# Editing a nanobody against a UPF0033 domain-containing protein

The target is a UPF0033 domain-containing protein from Planctomycetota.

Target sequence: MSEKIKEIDLTGLKCPMPIVQLAKLMKQLDAGDEFTAFADDPAFCLDVEAWCNKTGHELLELQNDEKRLIAVIKKKEQ

Starting nanobody, numbered sequentially along its chain: DVQLQASGGGSVQAGGSLRLSCVASQNLSARAIAGWYRQVPGSQRERVALITSRGIHYAGSVEGRFTISRDNAKNSIYLQMNNLKPEDSAVYYCRAIWRRSYWGQGTQVTVSS

In silico complex, binder last:
Amino acid sequence: MSEKIKEIDLTGLKCPMPIVQLAKLMKQLDAGDEFTAFADDPAFCLDVEAWCNKTGHELLELQNDEKRLIAVIKKKEQ
Amino acid sequence: DVQLQASGGGSVQAGGSLRLSCVASQNLSARAIAGWYRQVPGSQRERVALITSRGIHYAGSVEGRFTISRDNAKNSIYLQMNNLKPEDSAVYYCRAIWRRSYWGQGTQVTVSS
């Protein structure tokens, strides 16, 4: 059996495409599932925080390492 | 590159305890995300516990029974598992995230009724 994605690579994408891809991924996930996103568009920091607040998904981590942005997100329980 | 070595698995009766250890081959940033995941054959790998800069996060099924910790001086991540249940039987994988993910090779935990 293949393992479902626990990571999504959003590097190279610019606003709004990183958030669009996260929304598509949510359709594949179950409530409470966690994943890690990697991005490099500076807008992603603000966009992902706003998106999680709007959707109710939990942002467990948001780091900016000068080469990459890293978000760990848990799909809301509902 | 960084390699993670998981250990501490084994067989135990229900109600028992085990402590898993995971040692990184190199010094990881103190800001690295650290976690434990588990997988039963035929199922998806699921998060058990995760340490992030925003806190410590547990799967609901293990909260109150499992405790994740880390010792940055020893490049180690630990999982203390108390009050084990047959449902906890799985291969447990440690994970560290710093610019990319690093995964341990897994350690088997088997809990008998």

All structures and binding outcomes here are computed predictions, not laboratory measurements.

## Ser53 to His

Q: What does Ser53 to His do in the binder's CDR2?

A: Predicted binding is weaker, so the starting design remains the incumbent, the best so far. Ser53 hydrogen-bonds to target Glu61 through both backbone and side chain. The variant cannot be placed reliably, perhaps because histidine cannot reproduce that compact arrangement.

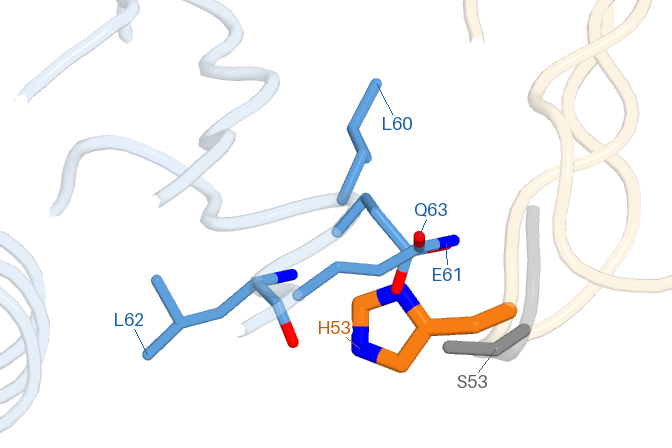
Ser53 to His overlaid on the incumbent's pose near target Glu61, with the old side chain gray, the new one orange and target residues blue. In every panel, a dashed line is a polar contact in that particular model; the discussion ignores those that don't recur across predictions.

## Ala34 to Val and Trp98 to Phe

Q: How does Ala34 to Val in CDR1 fare with Trp98 to Phe in CDR3?

A: The modelled interface improves, and both edits carry forward. Neither residue at position 34 contacts the target steadily. Trp98 grazes target Gln63, whereas Phe98 grazes Asp65, and binder Arg31 gains a hydrogen bond to the target's Asn64 backbone. This variant alone cannot apportion the credit.

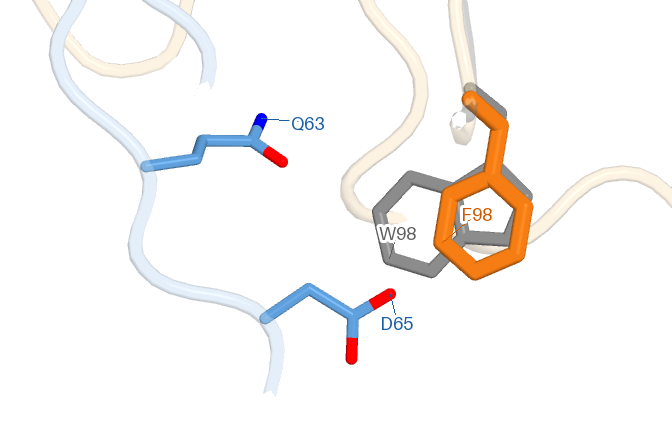
Trp98 to Phe beside target Gln63 and Asp65.

## Arg95 to Pro

Q: What follows from Arg95 to Pro in CDR3?

A: Computed binding goes down sharply. Arg95 forms a salt bridge with target Glu7, and no dependable binding arrangement emerges with proline. Both lost charge and a constrained backbone could contribute.

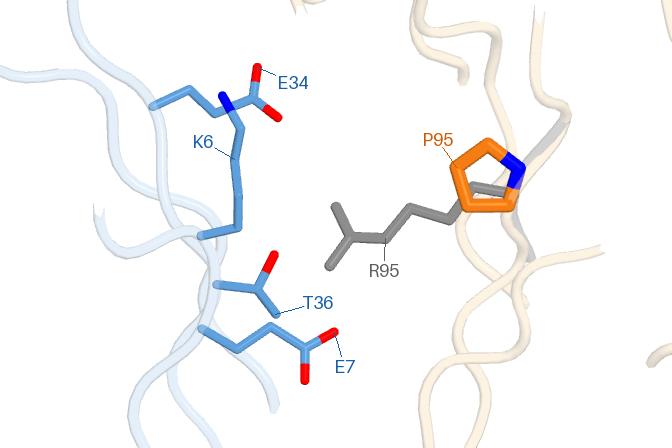
Arg95 to Pro overlaid near target Glu7, Glu34 and Thr36.

## Leu50 to Tyr

Q: How does CDR2 respond to Leu50 to Tyr?

A: The variant is expected to be a much weaker binder. Leu50 only brushes target Glu34 and Val72, yet tyrosine leaves the binder's placement uncertain. A light contact may not mean room for a ring.

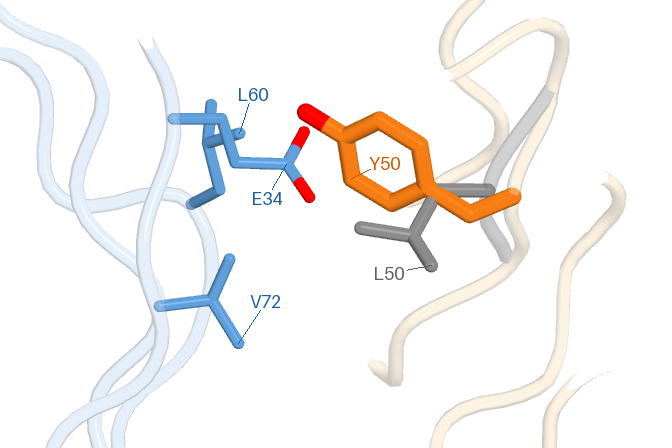
Leu50 to Tyr overlaid near target Glu34, Leu60 and Val72.

## Arg95 to Met

Q: What happens with Arg95 to Met?

A: Predicted binding is far weaker, with no convincing complex. Methionine is long and flexible but cannot form the salt bridge to target Glu7, which suggests that charge matters here.

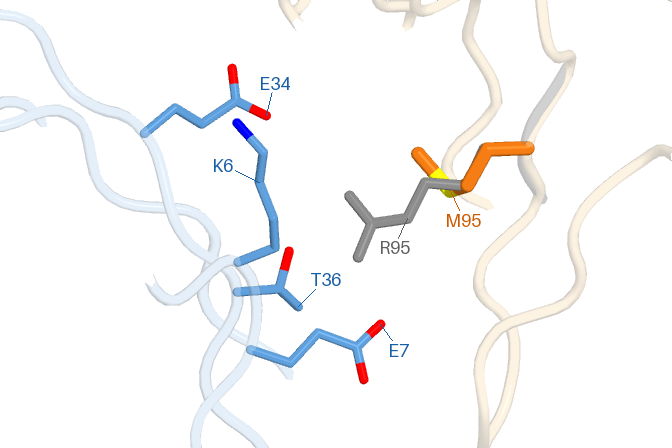
Arg95 to Met overlaid near target Glu7 and Glu34.

## Arg54 to Ile and Ile97 to His

Q: What comes of pairing Arg54 to Ile in CDR2 with Ile97 to His in CDR3?

A: The modelled interface deteriorates greatly, and its geometry becomes uncertain. Arg54 forms a salt bridge with target Glu49, hydrogen-bonds to the Leu59 backbone and lies against Leu59 and Leu60. Binder Ile97 rests on target Thr36, Phe38 and Ile70. Either replacement could be responsible.

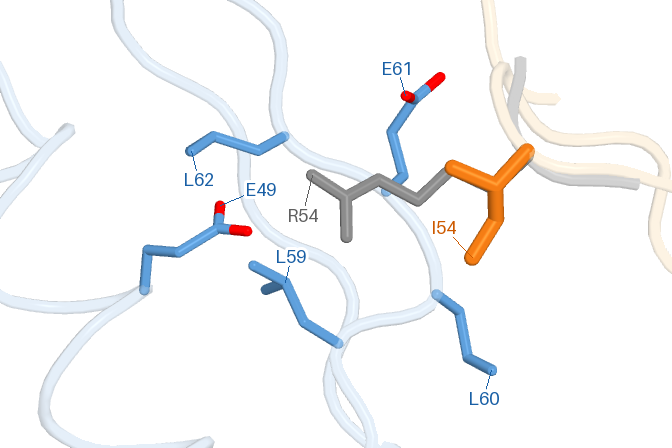
Arg54 to Ile overlaid near target Glu49, Leu59 and Leu60.

## Ser53 to Ala

Q: What is the effect of Ser53 to Ala?

A: Computed binding goes down. Alanine keeps the backbone hydrogen bond to target Glu61 but loses the side-chain one. Binder Ile33 gains contact with target Gln63, apparently too little to replace the hydroxyl.

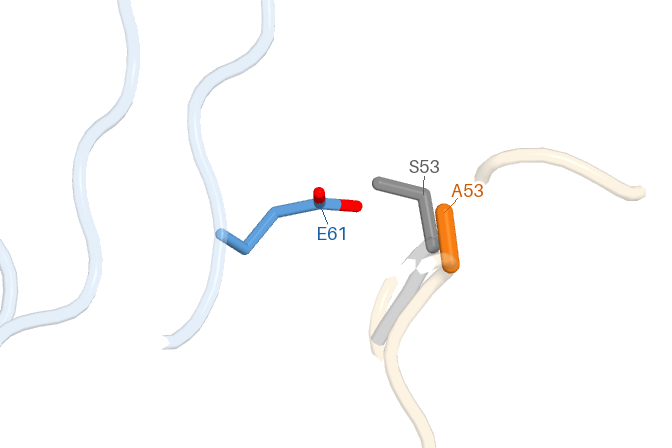
Ser53 to Ala beside target Glu61.

## Ile97 to Gln

Q: How does Ile97 to Gln compare with the incumbent?

A: It is expected to be a far weaker binder, and it finds no reliable seat. A polar amide probably suits the largely hydrophobic patch of target Thr36, Phe38 and Ile70 less well than isoleucine.

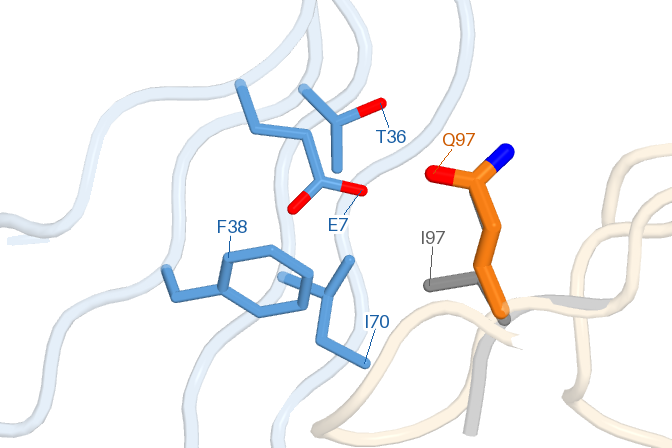
Ile97 to Gln overlaid near target Thr36, Phe38 and Ile70.

## Arg31 to Gln and Arg54 to Tyr

Q: What do Arg31 to Gln in CDR1 and Arg54 to Tyr do together?

A: Predicted binding is much weaker, and the orientation is unresolved. Arg31 lies against target Gln63 and hydrogen-bonds to it and to Asn64. Tyr54 cannot supply the salt bridge to target Glu49, a plausible cause that this pair does not isolate.

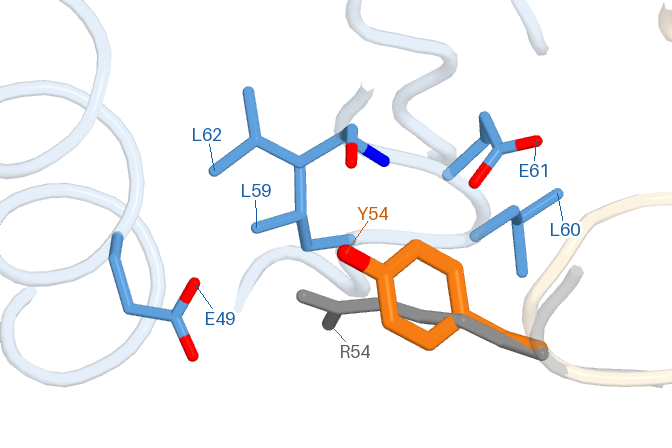
Arg54 to Tyr overlaid near target Glu49, Leu59 and Leu60.

## Arg95 to Tyr and Ile97 to Ala

Q: How does CDR3 fare with both Arg95 to Tyr and Ile97 to Ala?

A: The modelled interface deteriorates, and the binder docks differently. Tyr95 hydrogen-bonds to the target's Leu62 backbone in place of the Glu7 salt bridge. Binder Ala97 leaves the target's Phe38 patch and merely skims Leu62. Given the new pose, this says little about how either residue fits the original site.

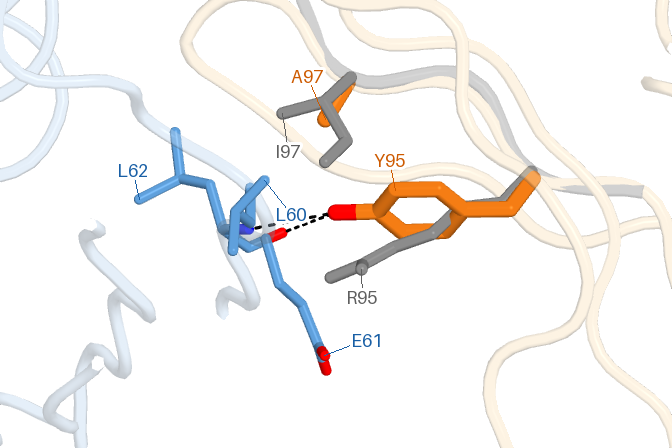
Arg95 to Tyr and Ile97 to Ala near target Leu60, Glu61 and Leu62, with the old binder laid onto the new pose.

## Arg31 to Lys and Ile33 to Phe

Q: What results from Arg31 to Lys with Ile33 to Phe in CDR1?

A: Computed binding goes down steeply, leaving no trustworthy pose. In the incumbent, Arg31 engages target Gln63 and Asn64, while Ile33 meets target Glu61. Lysine preserves the charge, so altered hydrogen bonding or phenylalanine's bulk may be responsible.

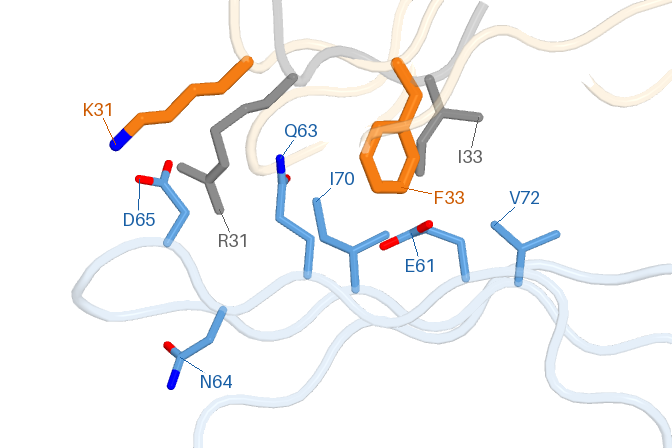
Arg31 to Lys and Ile33 to Phe near target Glu61, Gln63 and Asn64.

## Ile33 to Pro

Q: What does Ile33 to Pro do?

A: Predicted binding is far stronger, and the variant becomes the incumbent. Proline rests against target Glu61, as isoleucine does. Binder Arg47 gains contact with target Leu60, and binder His57 hydrogen-bonds to that residue's backbone. Hydrogen bonds from binder Arg31 and Gln44 to the backbones of target Asn64 and Lys4 disappear. These exchanges do not clearly explain so large a gain, but proline may hold CDR1 in a suitable shape.

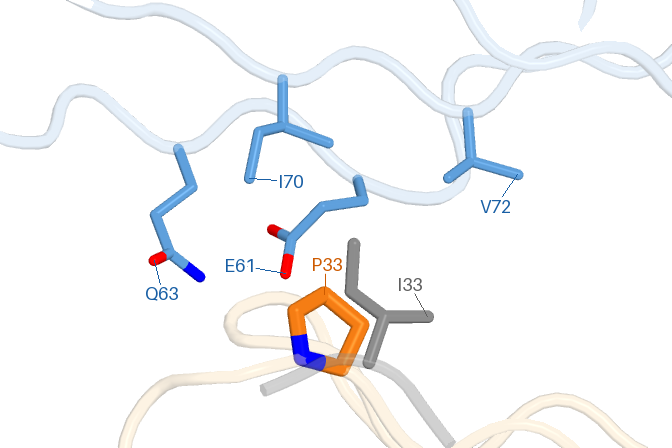
Ile33 to Pro beside target Glu61 and Gln63.

## Arg54 to Ile

Q: How does Arg54 to Ile fare alone?

A: The modelled interface deteriorates severely. Isoleucine keeps contact with target Glu61 but loses Glu49, Leu59 and Leu60. The pose shifts, and binder Arg47 parts from target Leu60. Arginine's reach and charge both appear important.

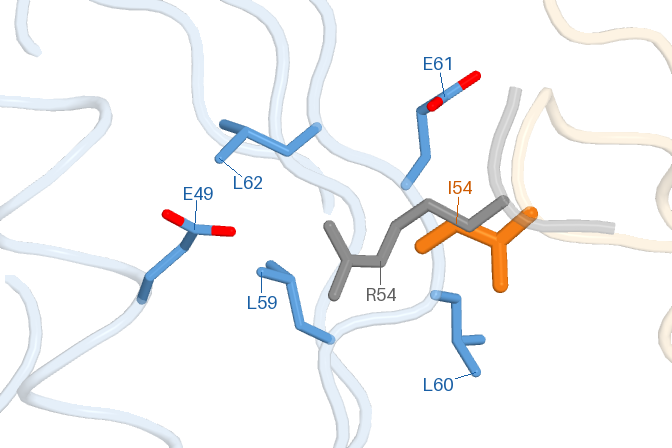
Arg54 to Ile near target Glu49, Leu59, Leu60 and Glu61.

## Ile97 to Tyr

Q: What follows from Ile97 to Tyr?

A: The variant is expected to be a much weaker binder, with no well-defined placement. Isoleucine fits against target Phe38 and Ile70, where tyrosine may be too bulky.

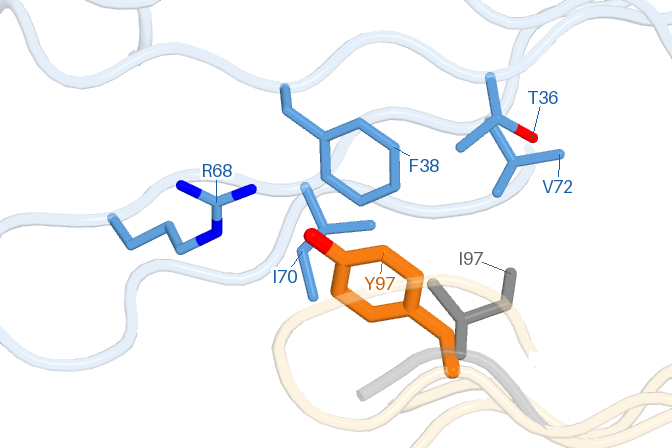
Ile97 to Tyr overlaid near target Phe38 and Ile70.

## Ser101 to Tyr

Q: How does Ser101 to Tyr in CDR3 turn out?

A: Computed binding goes down greatly, and the docking is uncertain. Serine hydrogen-bonds to target Glu7. Tyrosine also has a hydroxyl, but probably holds it too far out.

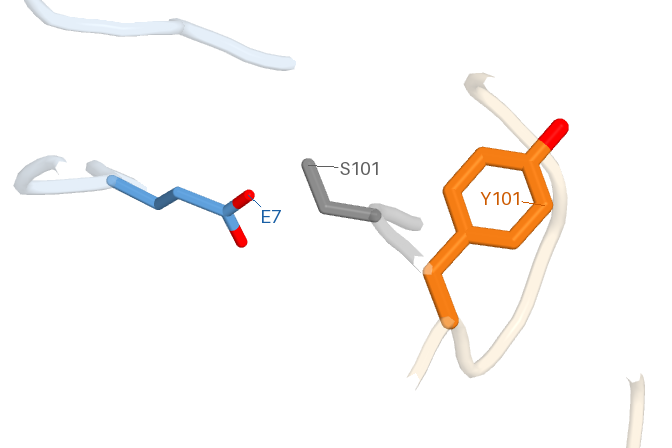
Ser101 to Tyr overlaid near target Glu7.

## Ile97 to Val

Q: What happens with Ile97 to Val?

A: Predicted binding is far weaker. Valine, one carbon smaller, retains target Phe38 but loses Ile70. The pose shifts, binder Tyr37 leaves target Ile5, and target Leu60 loses its contact with binder Arg47 and its hydrogen bond from binder His57. The site seems to need isoleucine's shape as well as its hydrophobicity.

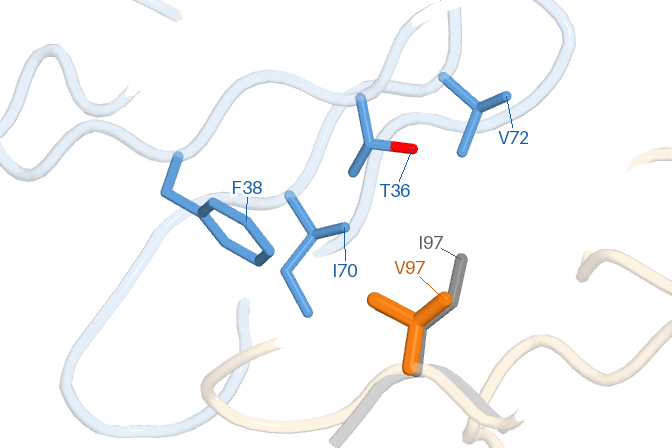
Ile97 to Val beside target Phe38 and Ile70.

## Pro33 to Lys

Q: What is the effect of Pro33 to Lys?

A: The modelled interface deteriorates sharply, with no credible arrangement. Lysine could in principle pair with target Glu61, which proline touches, but a compact, rigid residue seems to count for more.

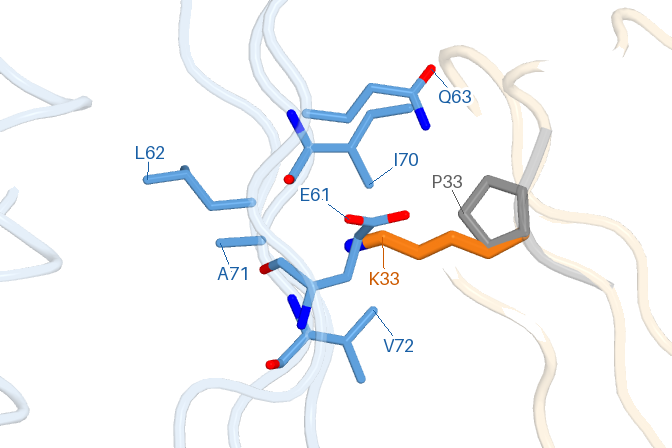
Pro33 to Lys overlaid near target Glu61 and Gln63.

## Val34 to Ala

Q: What does the reversal Val34 to Ala do?

A: Computed binding is essentially unchanged, and the incumbent keeps valine. Neither residue makes a lasting target contact. This points to Phe98 as the source of the earlier paired gain, although the background now includes Pro33.

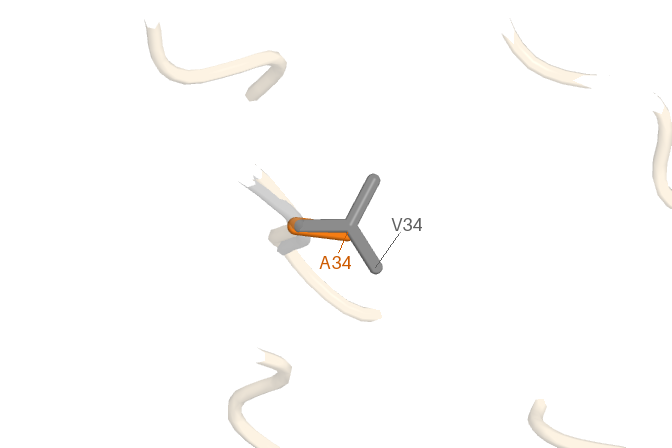
Val34 to Ala, with no target residue close enough to draw.

## Arg99 to Gly

Q: How does Arg99 to Gly in CDR3 fare?

A: Predicted binding is stronger, and the edit is kept. Arg99 hydrogen-bonds through its backbone to target Arg68, while glycine's backbone bonds to both Arg68 and Asp65. Binder Phe98 settles against target Asp65, though binder Arg47 loses contact with target Leu60. Glycine's flexibility may help CDR3 follow this target loop.

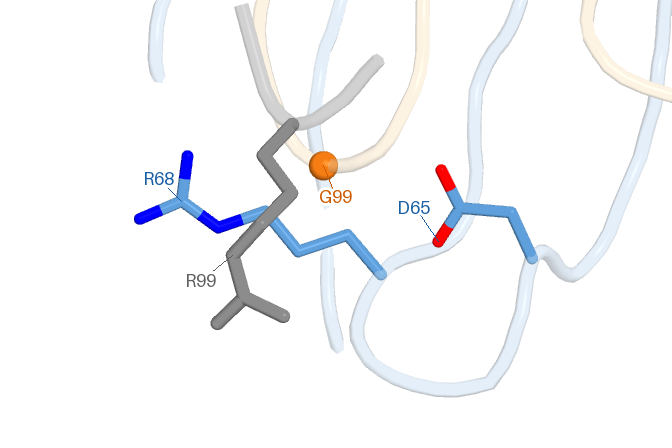
Arg99 to Gly beside target Asp65 and Arg68.

## Ile33 to Pro, Ala34 to Val, Trp98 to Phe and Arg99 to Gly

The best design overall carries these four edits and is expected to be a far stronger binder than the starting nanobody.

Final sequence: DVQLQASGGGSVQAGGSLRLSCVASQNLSARAPVGWYRQVPGSQRERVALITSRGIHYAGSVEGRFTISRDNAKNSIYLQMNNLKPEDSAVYYCRAIFGRSYWGQGTQVTVSS

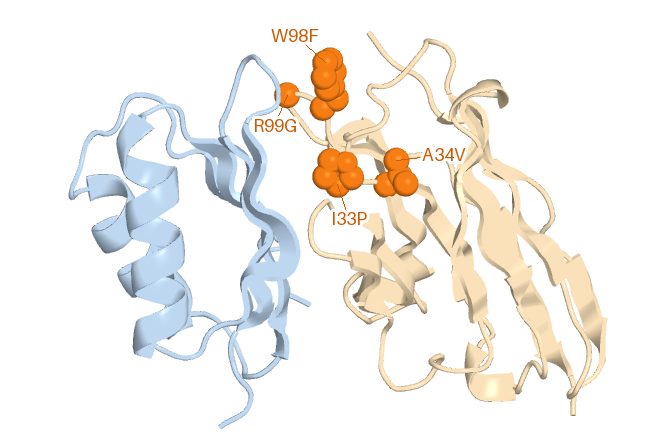
The final complex, with the target pale blue, the binder pale orange and side chains that differ from the start as orange spheres.

## What this target wants from a binder

The predictions favor long, positive side chains facing the target's glutamates: binder Arg54 for Glu49 on a helix, and binder Arg95 for Glu7 and Glu34 on strands. They favor small hydroxyl residues at binder positions 53 and 101, serving target Glu61 and Glu7, and isoleucine at binder position 97 against target Phe38 and Ile70. Binder Thr52 and His57 also meet target Leu60, and framework Tyr37 and Arg47 meet target Glu34, though no variant tests them.

The predicted gains seem to come from loop shape, with proline at binder position 33, glycine at 99 and probably phenylalanine at 98. Position 34 accepts alanine or valine. The predictions argue against removing the charge at 54 or 95, placing larger side chains at 33, 50, 53 or 101, dropping the hydroxyl at 53, and making 97 smaller, larger or polar.